The target is the EthD domain-containing protein from Marchantia polymorpha.

Target sequence: MVRRRVVLKLTGFVKRKEGMSFEEFDHHWTNNHGPLLASLPIFKEKLIKYSQIHVRQTDMNSSLSKGLPMMMGYDGIMEAYAEKMEDFVALFESEEYKSLVIPDEERFVDRSQFKMFIGYEEIHWDRDDDKSFSS

Starting binder sequence: DEEEAARRDDEGDAMVISILAQALPDMPDPEALKLIRKLLKRLKPKYPDLPDDVKNRVNRAESIIKKHERRQ

Backbone model:
């Protein structure tokens, strides 16, 4: 039986600042930026979920990836989930985004190369959700 | 400081325009279009002095909106 979850999802492609090592980028993103967002009430209120995909260079350069049409040039992917477009707008118009989040991103992200798209996520299968419901 | 705050405010506005314009063809919303127009009205007088990447976001969003309005 197919389960469908329909939420708005913003997927953002993140590139680190010029001259920064991936390790420095990865450390800041995990230990500073993620917790910053989690500390802000408006982010917790407006976003159903926030997650980070950290692009490991060993995985991208592995023999298993050779010949595959890999999307290169980004160091990470952020994903944010909201009920409606107005939730994203409220976040990006907020004082917290402009005065706290943007300055932190400027420490480790090349914001000029950020790319994004918004769409609806449709989940046809999630084995872990089935397990969590069986308790 | 005031220049940095103004720049970040413009970047936030440009981000909102980009998000709403990108979604406009698939999720038409008169309130979203109204907000886009309000924010463009705020940014256009500053356009010559905006950073190139902010200019590019505004240009792309205007192209999407123009194409969308022609289809309506």
């Amino acid at each position: 039986m197919v389960r469908r979850r329909v939420v708005l999802k913003l997927t953002g492609f993140v590139k680190r600042k010029e001259g920064m090592s991936f390790e420095e980028f990865d450390h800041h993103w995990t230990n500073n930026h993620g917790p910053l967002l989690a500390s802000l009430p408006i982010f917790k209120e407006k976003l159903i979920k926030y997650s980070q995909i950290h692009v490991r260079q060993t995985d991208m350069n592995s023999s298993l990836s050779k010949g595959l049409p890999m999307m290169m040039g980004y160091d990470g992917i952020m994903e944010a989930y909201a009920e409606k477009m107005e939730d994203f707008v409220a976040l990006f118009e907020s004082e917290e985004y402009k005065s706290l989040v943007i300055p932190d991103e400027e420490r480790f992200v090349d914001r000029s190369q950020f790319k994004m798209f918004i769409g609806y996520e449709e989940i046809h299968w999630d084995r872990d959700d089935d397990k969590s419901f069986s308790s | 400081d005031e220049e940095e705050a103004a720049r970040r405010d413009d970047e936030g506005d440009a981000m909102v325009i980009s998000i709403l314009a990108q979604a406009l063809p698939d999720m038409p919303d008169p309130e979203a279009l109204k907000l886009i127009r309000k924010l463009l009205k705020r940014l256009k007088p500053k356009y010559p002095d905006l950073p190139d990447d902010v200019k590019n976001r505004v240009n792309r969003a205007e192209s999407i909106i123009k194409k969308h309005e022609r289809r309506q």

All structures and binding outcomes here are computed predictions, and none has been checked by experiment.

What does D9E/A32L/D53H do to the starting binder? The modelled interaction gets stronger. In the binder's first helix, E9 keeps the aspartate's salt bridge to target K98. H53, in the third helix, rests against target S112 as D53 did, and position 32, in the second, has no lasting contact either way. Binder Q22 now meets target F117, and binder E11 no longer sits near the similarly charged target E106. No single substitution can be credited, and all three enter the current lead.

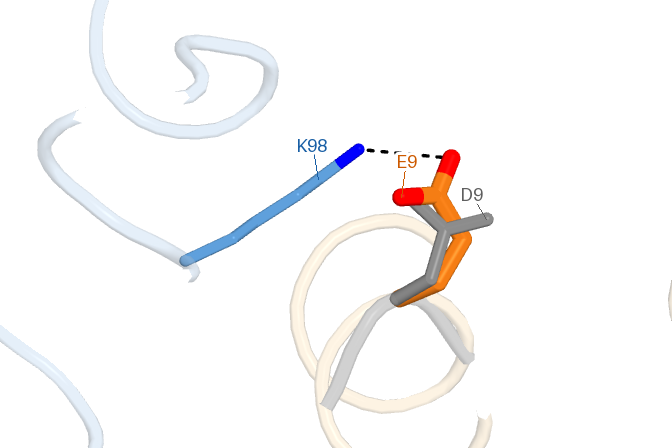
D9E beside target K98, with the old side chain in gray, the new one in orange and target residues in blue. These views use one predicted model apiece and draw its polar contacts as dashes; the description keeps to bonds found in a majority of the models.

What happens with R8A? The design is predicted to bind far worse, with no reliable placement on the target. Binder R8 lies against target I102 and P103 and forms a salt bridge with E106. Alanine has neither the reach nor the charge to do the same, which probably explains the loss.

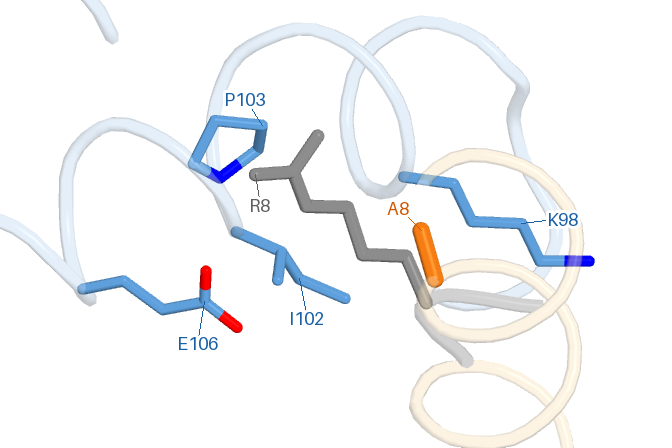
R8A with target K98, I102, P103 and E106.

How does E11A/S18T/I19M fare? Predicted binding is sharply reduced, and the complex is again too uncertain to read. In the current lead, binder E11 pairs with target R111, S18 grazes M116, and I19 sits among M85, F92, M116 and I118. Losing the salt bridge is a plausible cause, though this trial cannot separate the substitutions.

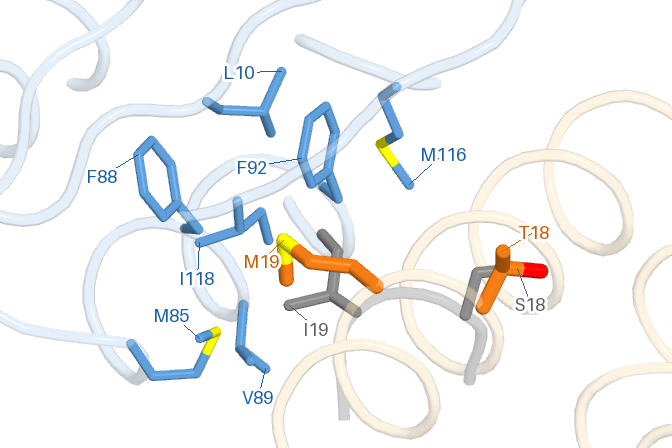
I19M and S18T near target M85, F92, M116 and I118.

What about R8A/I19M/N56E? The modelled interaction gets weaker. Binder A8 touches target K98 and I102 but gives up P103 and the E106 salt bridge. M19 adds target F88 and V89 to its neighbors, while position 56 stays out of steady contact. R8A is the likeliest culprit, although the contacts do not explain why it costs less here than alone.

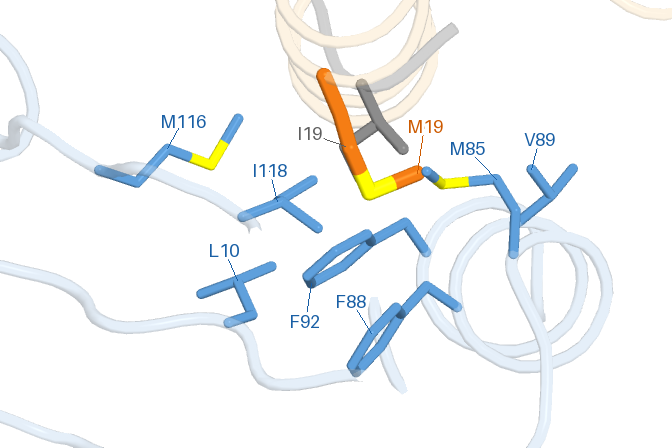
I19M among target M85, F88, V89, F92, M116 and I118.

Does D1S make a difference? Predicted binding is essentially unchanged. Neither side chain at the binder's N-terminus holds a contact with the target, and the current lead keeps D1.

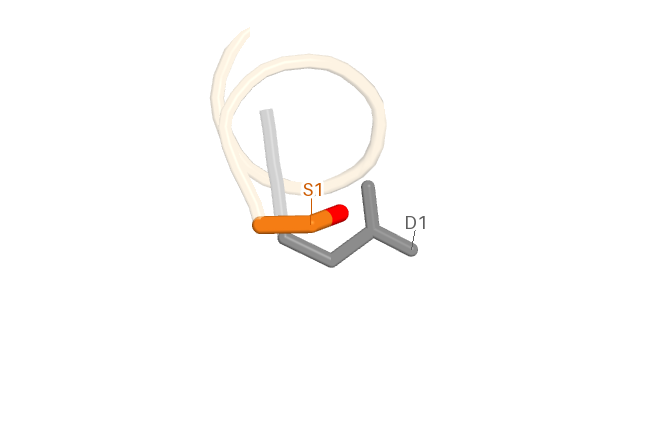
D1S, with no target residue close enough to be drawn.

What does I19M do alone? The design is predicted to bind about as well as the current lead, so the substitution is not kept. The longer, flexible methionine retains isoleucine's partners and again reaches target F88 and V89, to no clear benefit. This hydrophobic patch seems to accept either residue, suggesting that the earlier losses came from the accompanying substitutions.

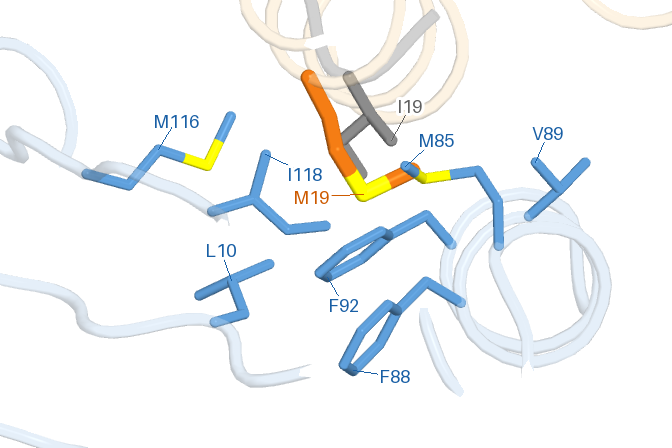
I19M with target residues including F88, V89 and F92.

And G12A/I19M/L20I? Predicted binding is improved, and this becomes the current lead. Binder G12 only skimmed the target, whereas the methyl group of A12 settles against Y97 and K98. Alanine also favors a helix more than glycine does. M19 gains target F88 and V89 but leaves M116, and I20 has a lighter hold on V89 than leucine had. Elsewhere, binder R42 gains a salt bridge to target E93, while binder D13 loses one to K98. G12A is an appealing explanation, but it is not tested alone.

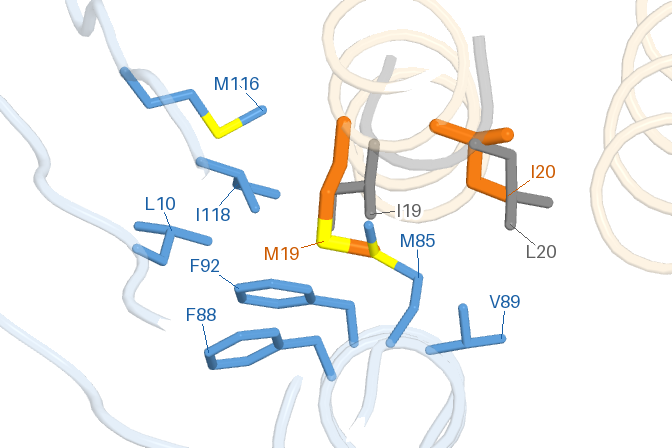
I19M and L20I near target M85, F88, V89, F92 and I118.

What comes of R57A? The design is predicted to bind better, and A57 joins the current lead. The arginine, in the binder's third helix, was hydrogen bonded to the backbone of target R111 and F114, while alanine makes no steady contact. Binder Q22 gains contact with target I118, and the R42 salt bridge disappears. The contacts do not fully explain the gain. Perhaps confining a long, charged side chain costs more than its hydrogen bonds repay.

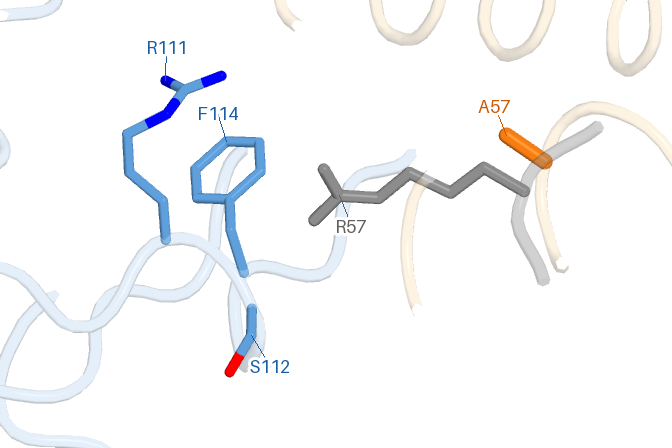
R57A beside target R111, S112 and F114.

Where does E9F/Q22M/H53W lead? The modelled interaction gets much weaker, and no dependable arrangement emerges. Phenylalanine cannot replace binder E9's salt bridge to target K98. Methionine cannot reproduce the side-chain hydrogen bonding of Q22, which bonds to the backbone of target I118. Tryptophan also adds bulk where H53 meets target S112. Any of these could contribute.

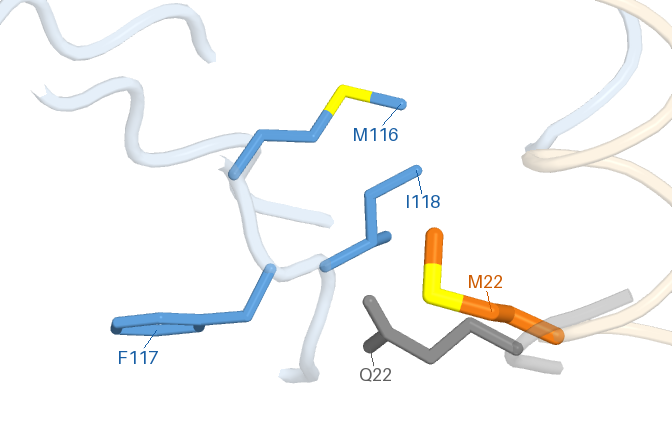
Q22M next to target M116, F117 and I118.

How does the binder respond to R8A/E11A/M15I? It is predicted to bind far worse. The alanines remove the salt bridges to target E106 and R111, and binder R7 loses its own pairing with E106. I15 keeps methionine's contacts with target F92, F114 and M116 but misses Y97. The lost charge pairs probably matter, and the share due to M15I is unknown.

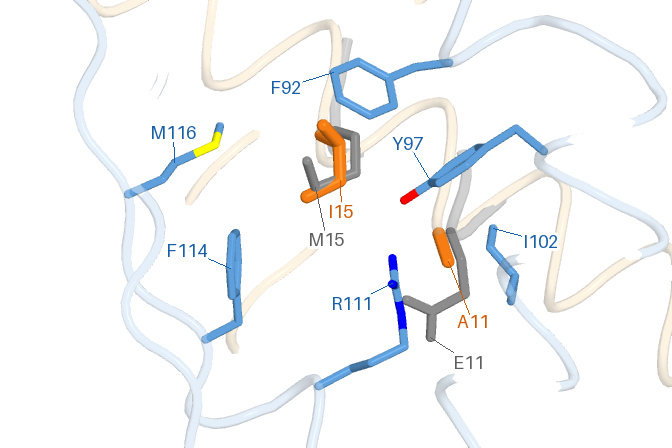
M15I and E11A with target F92, Y97, I102, R111, F114 and M116.

Does E2A change anything? Predicted binding stays about the same, and E2 remains. Like its neighbor at position 1, this binder residue has no regular partner on the target before or after the substitution.

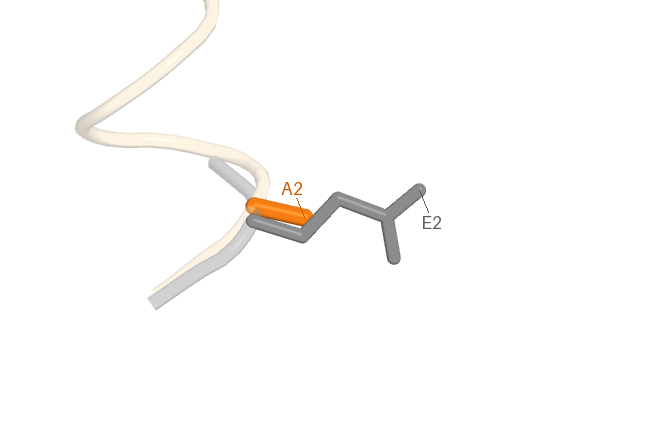
E2A, with no target residue near enough to show.

What is the effect of S18T alone? The modelled interaction holds roughly steady. Threonine's extra methyl group turns a glancing contact with target M116 into a fuller one, apparently too small a change to matter. The current lead keeps S18.

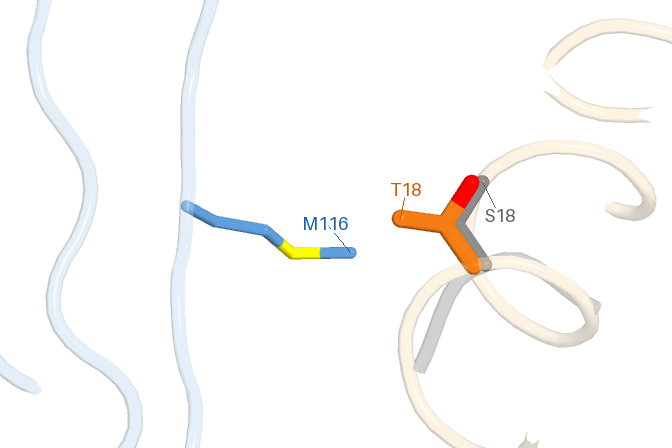
S18T against target M116.

And E11A alone? Predicted binding is reduced. Binder E11 forms a salt bridge with target R111, while alanine merely brushes R111 and I102. This suggests that the charge pair is useful, and that its removal contributed to the poor results of both earlier combinations containing E11A.

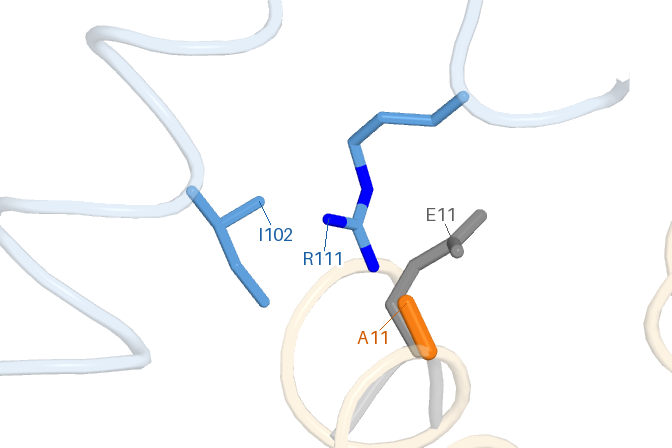
E11A near target I102 and R111.

How does E9D/V16I/H53D turn out? The modelled interaction gets much weaker. Binder D9 still pairs with target K98, but D53 loses histidine's contact with S112. The larger I16 touches target F92 and E93 as well as V89. Meanwhile, binder M15 loses target F114, and M19 trades M85 and V89 for L10 and M116. The added bulk at position 16 may shift the helix, but two accompanying reversions to starting residues leave the cause open.

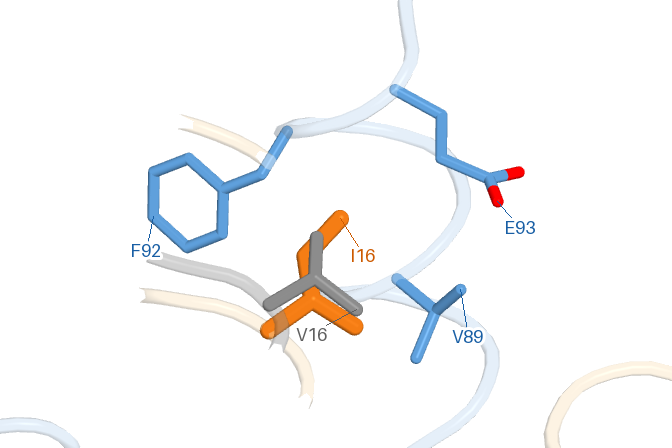
V16I with target V89, F92 and E93.

What does M15D/L32S/L35F bring? The design is predicted to bind much worse. Binder D15 gains a hydrogen bond to target Y97 and a salt bridge to R111, yet loses F114 and M116. Placing a carboxylate in this largely nonpolar site probably carries a heavy cost in shed water. In the second helix, L32 rests on target M85 in the current lead, and serine gives that up. F35 keeps leucine's contact with target V89 and adds E93. These changes may share the blame.

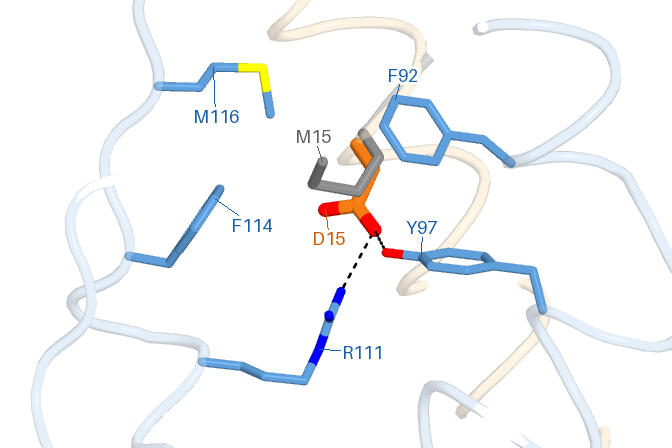
M15D among target F92, Y97, R111, F114 and M116.

What follows from E11D/M15L/D29P? Predicted binding is reduced. The shorter binder D11 still pairs with target R111 but lies near the negative E106. L15 stays hydrophobic yet no longer reaches target F114. P29 removes a negative charge near target E86, while binder M27, in the same loop, loses contact with target Y120. A poorer fit in the helix or a reshaped loop could each explain the result.

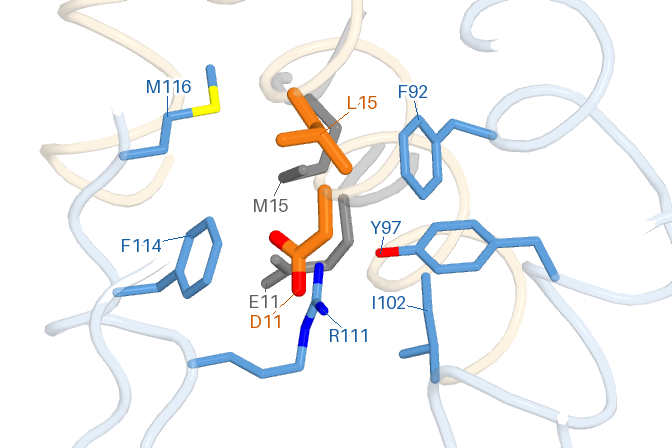
M15L and E11D with target F92, Y97, I102, R111, F114 and M116.

The best design overall carries D9E/G12A/I19M/L20I/A32L/D53H/R57A. It has a confidently modelled interface and is predicted to bind far better than the starting binder.

Final binder sequence: DEEEAARREDEADAMVISMIAQALPDMPDPELLKLIRKLLKRLKPKYPDLPDHVKNAVNRAESIIKKHERRQ

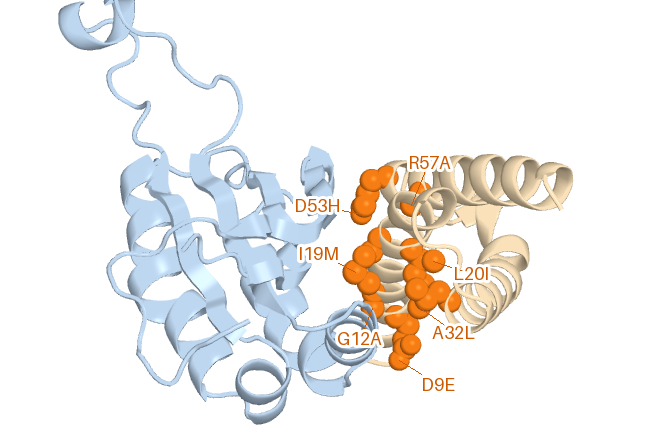
The final complex, with the target in pale blue, the binder in pale orange and side chains that differ from the start as orange spheres.

Against this target, the predictions favor a first helix that combines matched charges with a hydrophobic face. The clearest needs are binder R8, reaching target I102, P103 and E106, and binder E11, pairing with target R111, since alanine at either position weakens predicted binding. Binder R7 and E9 add salt bridges to target E106 and K98.

On the hydrophobic face, the favored design has a small A12 against target Y97 and K98, a flexible M15 spanning F92, Y97, F114 and M116, and a compact V16 on V89. Position 19 takes isoleucine or methionine. Binder Q22 hydrogen bonds to the target's I118 backbone, while M27, L32, L35 and H53 cover target Y120, M85, V89 and S112, respectively. Alanine is preferred to arginine at binder position 57, and the substitutions tried at 1, 2 and 18 matter little.

The predictions argue against stripping the charges from binder positions 8 and 11. More tentatively, because the evidence comes from combined substitutions, they discourage replacing M15, enlarging V16, or putting large aromatic side chains at 9 and 53.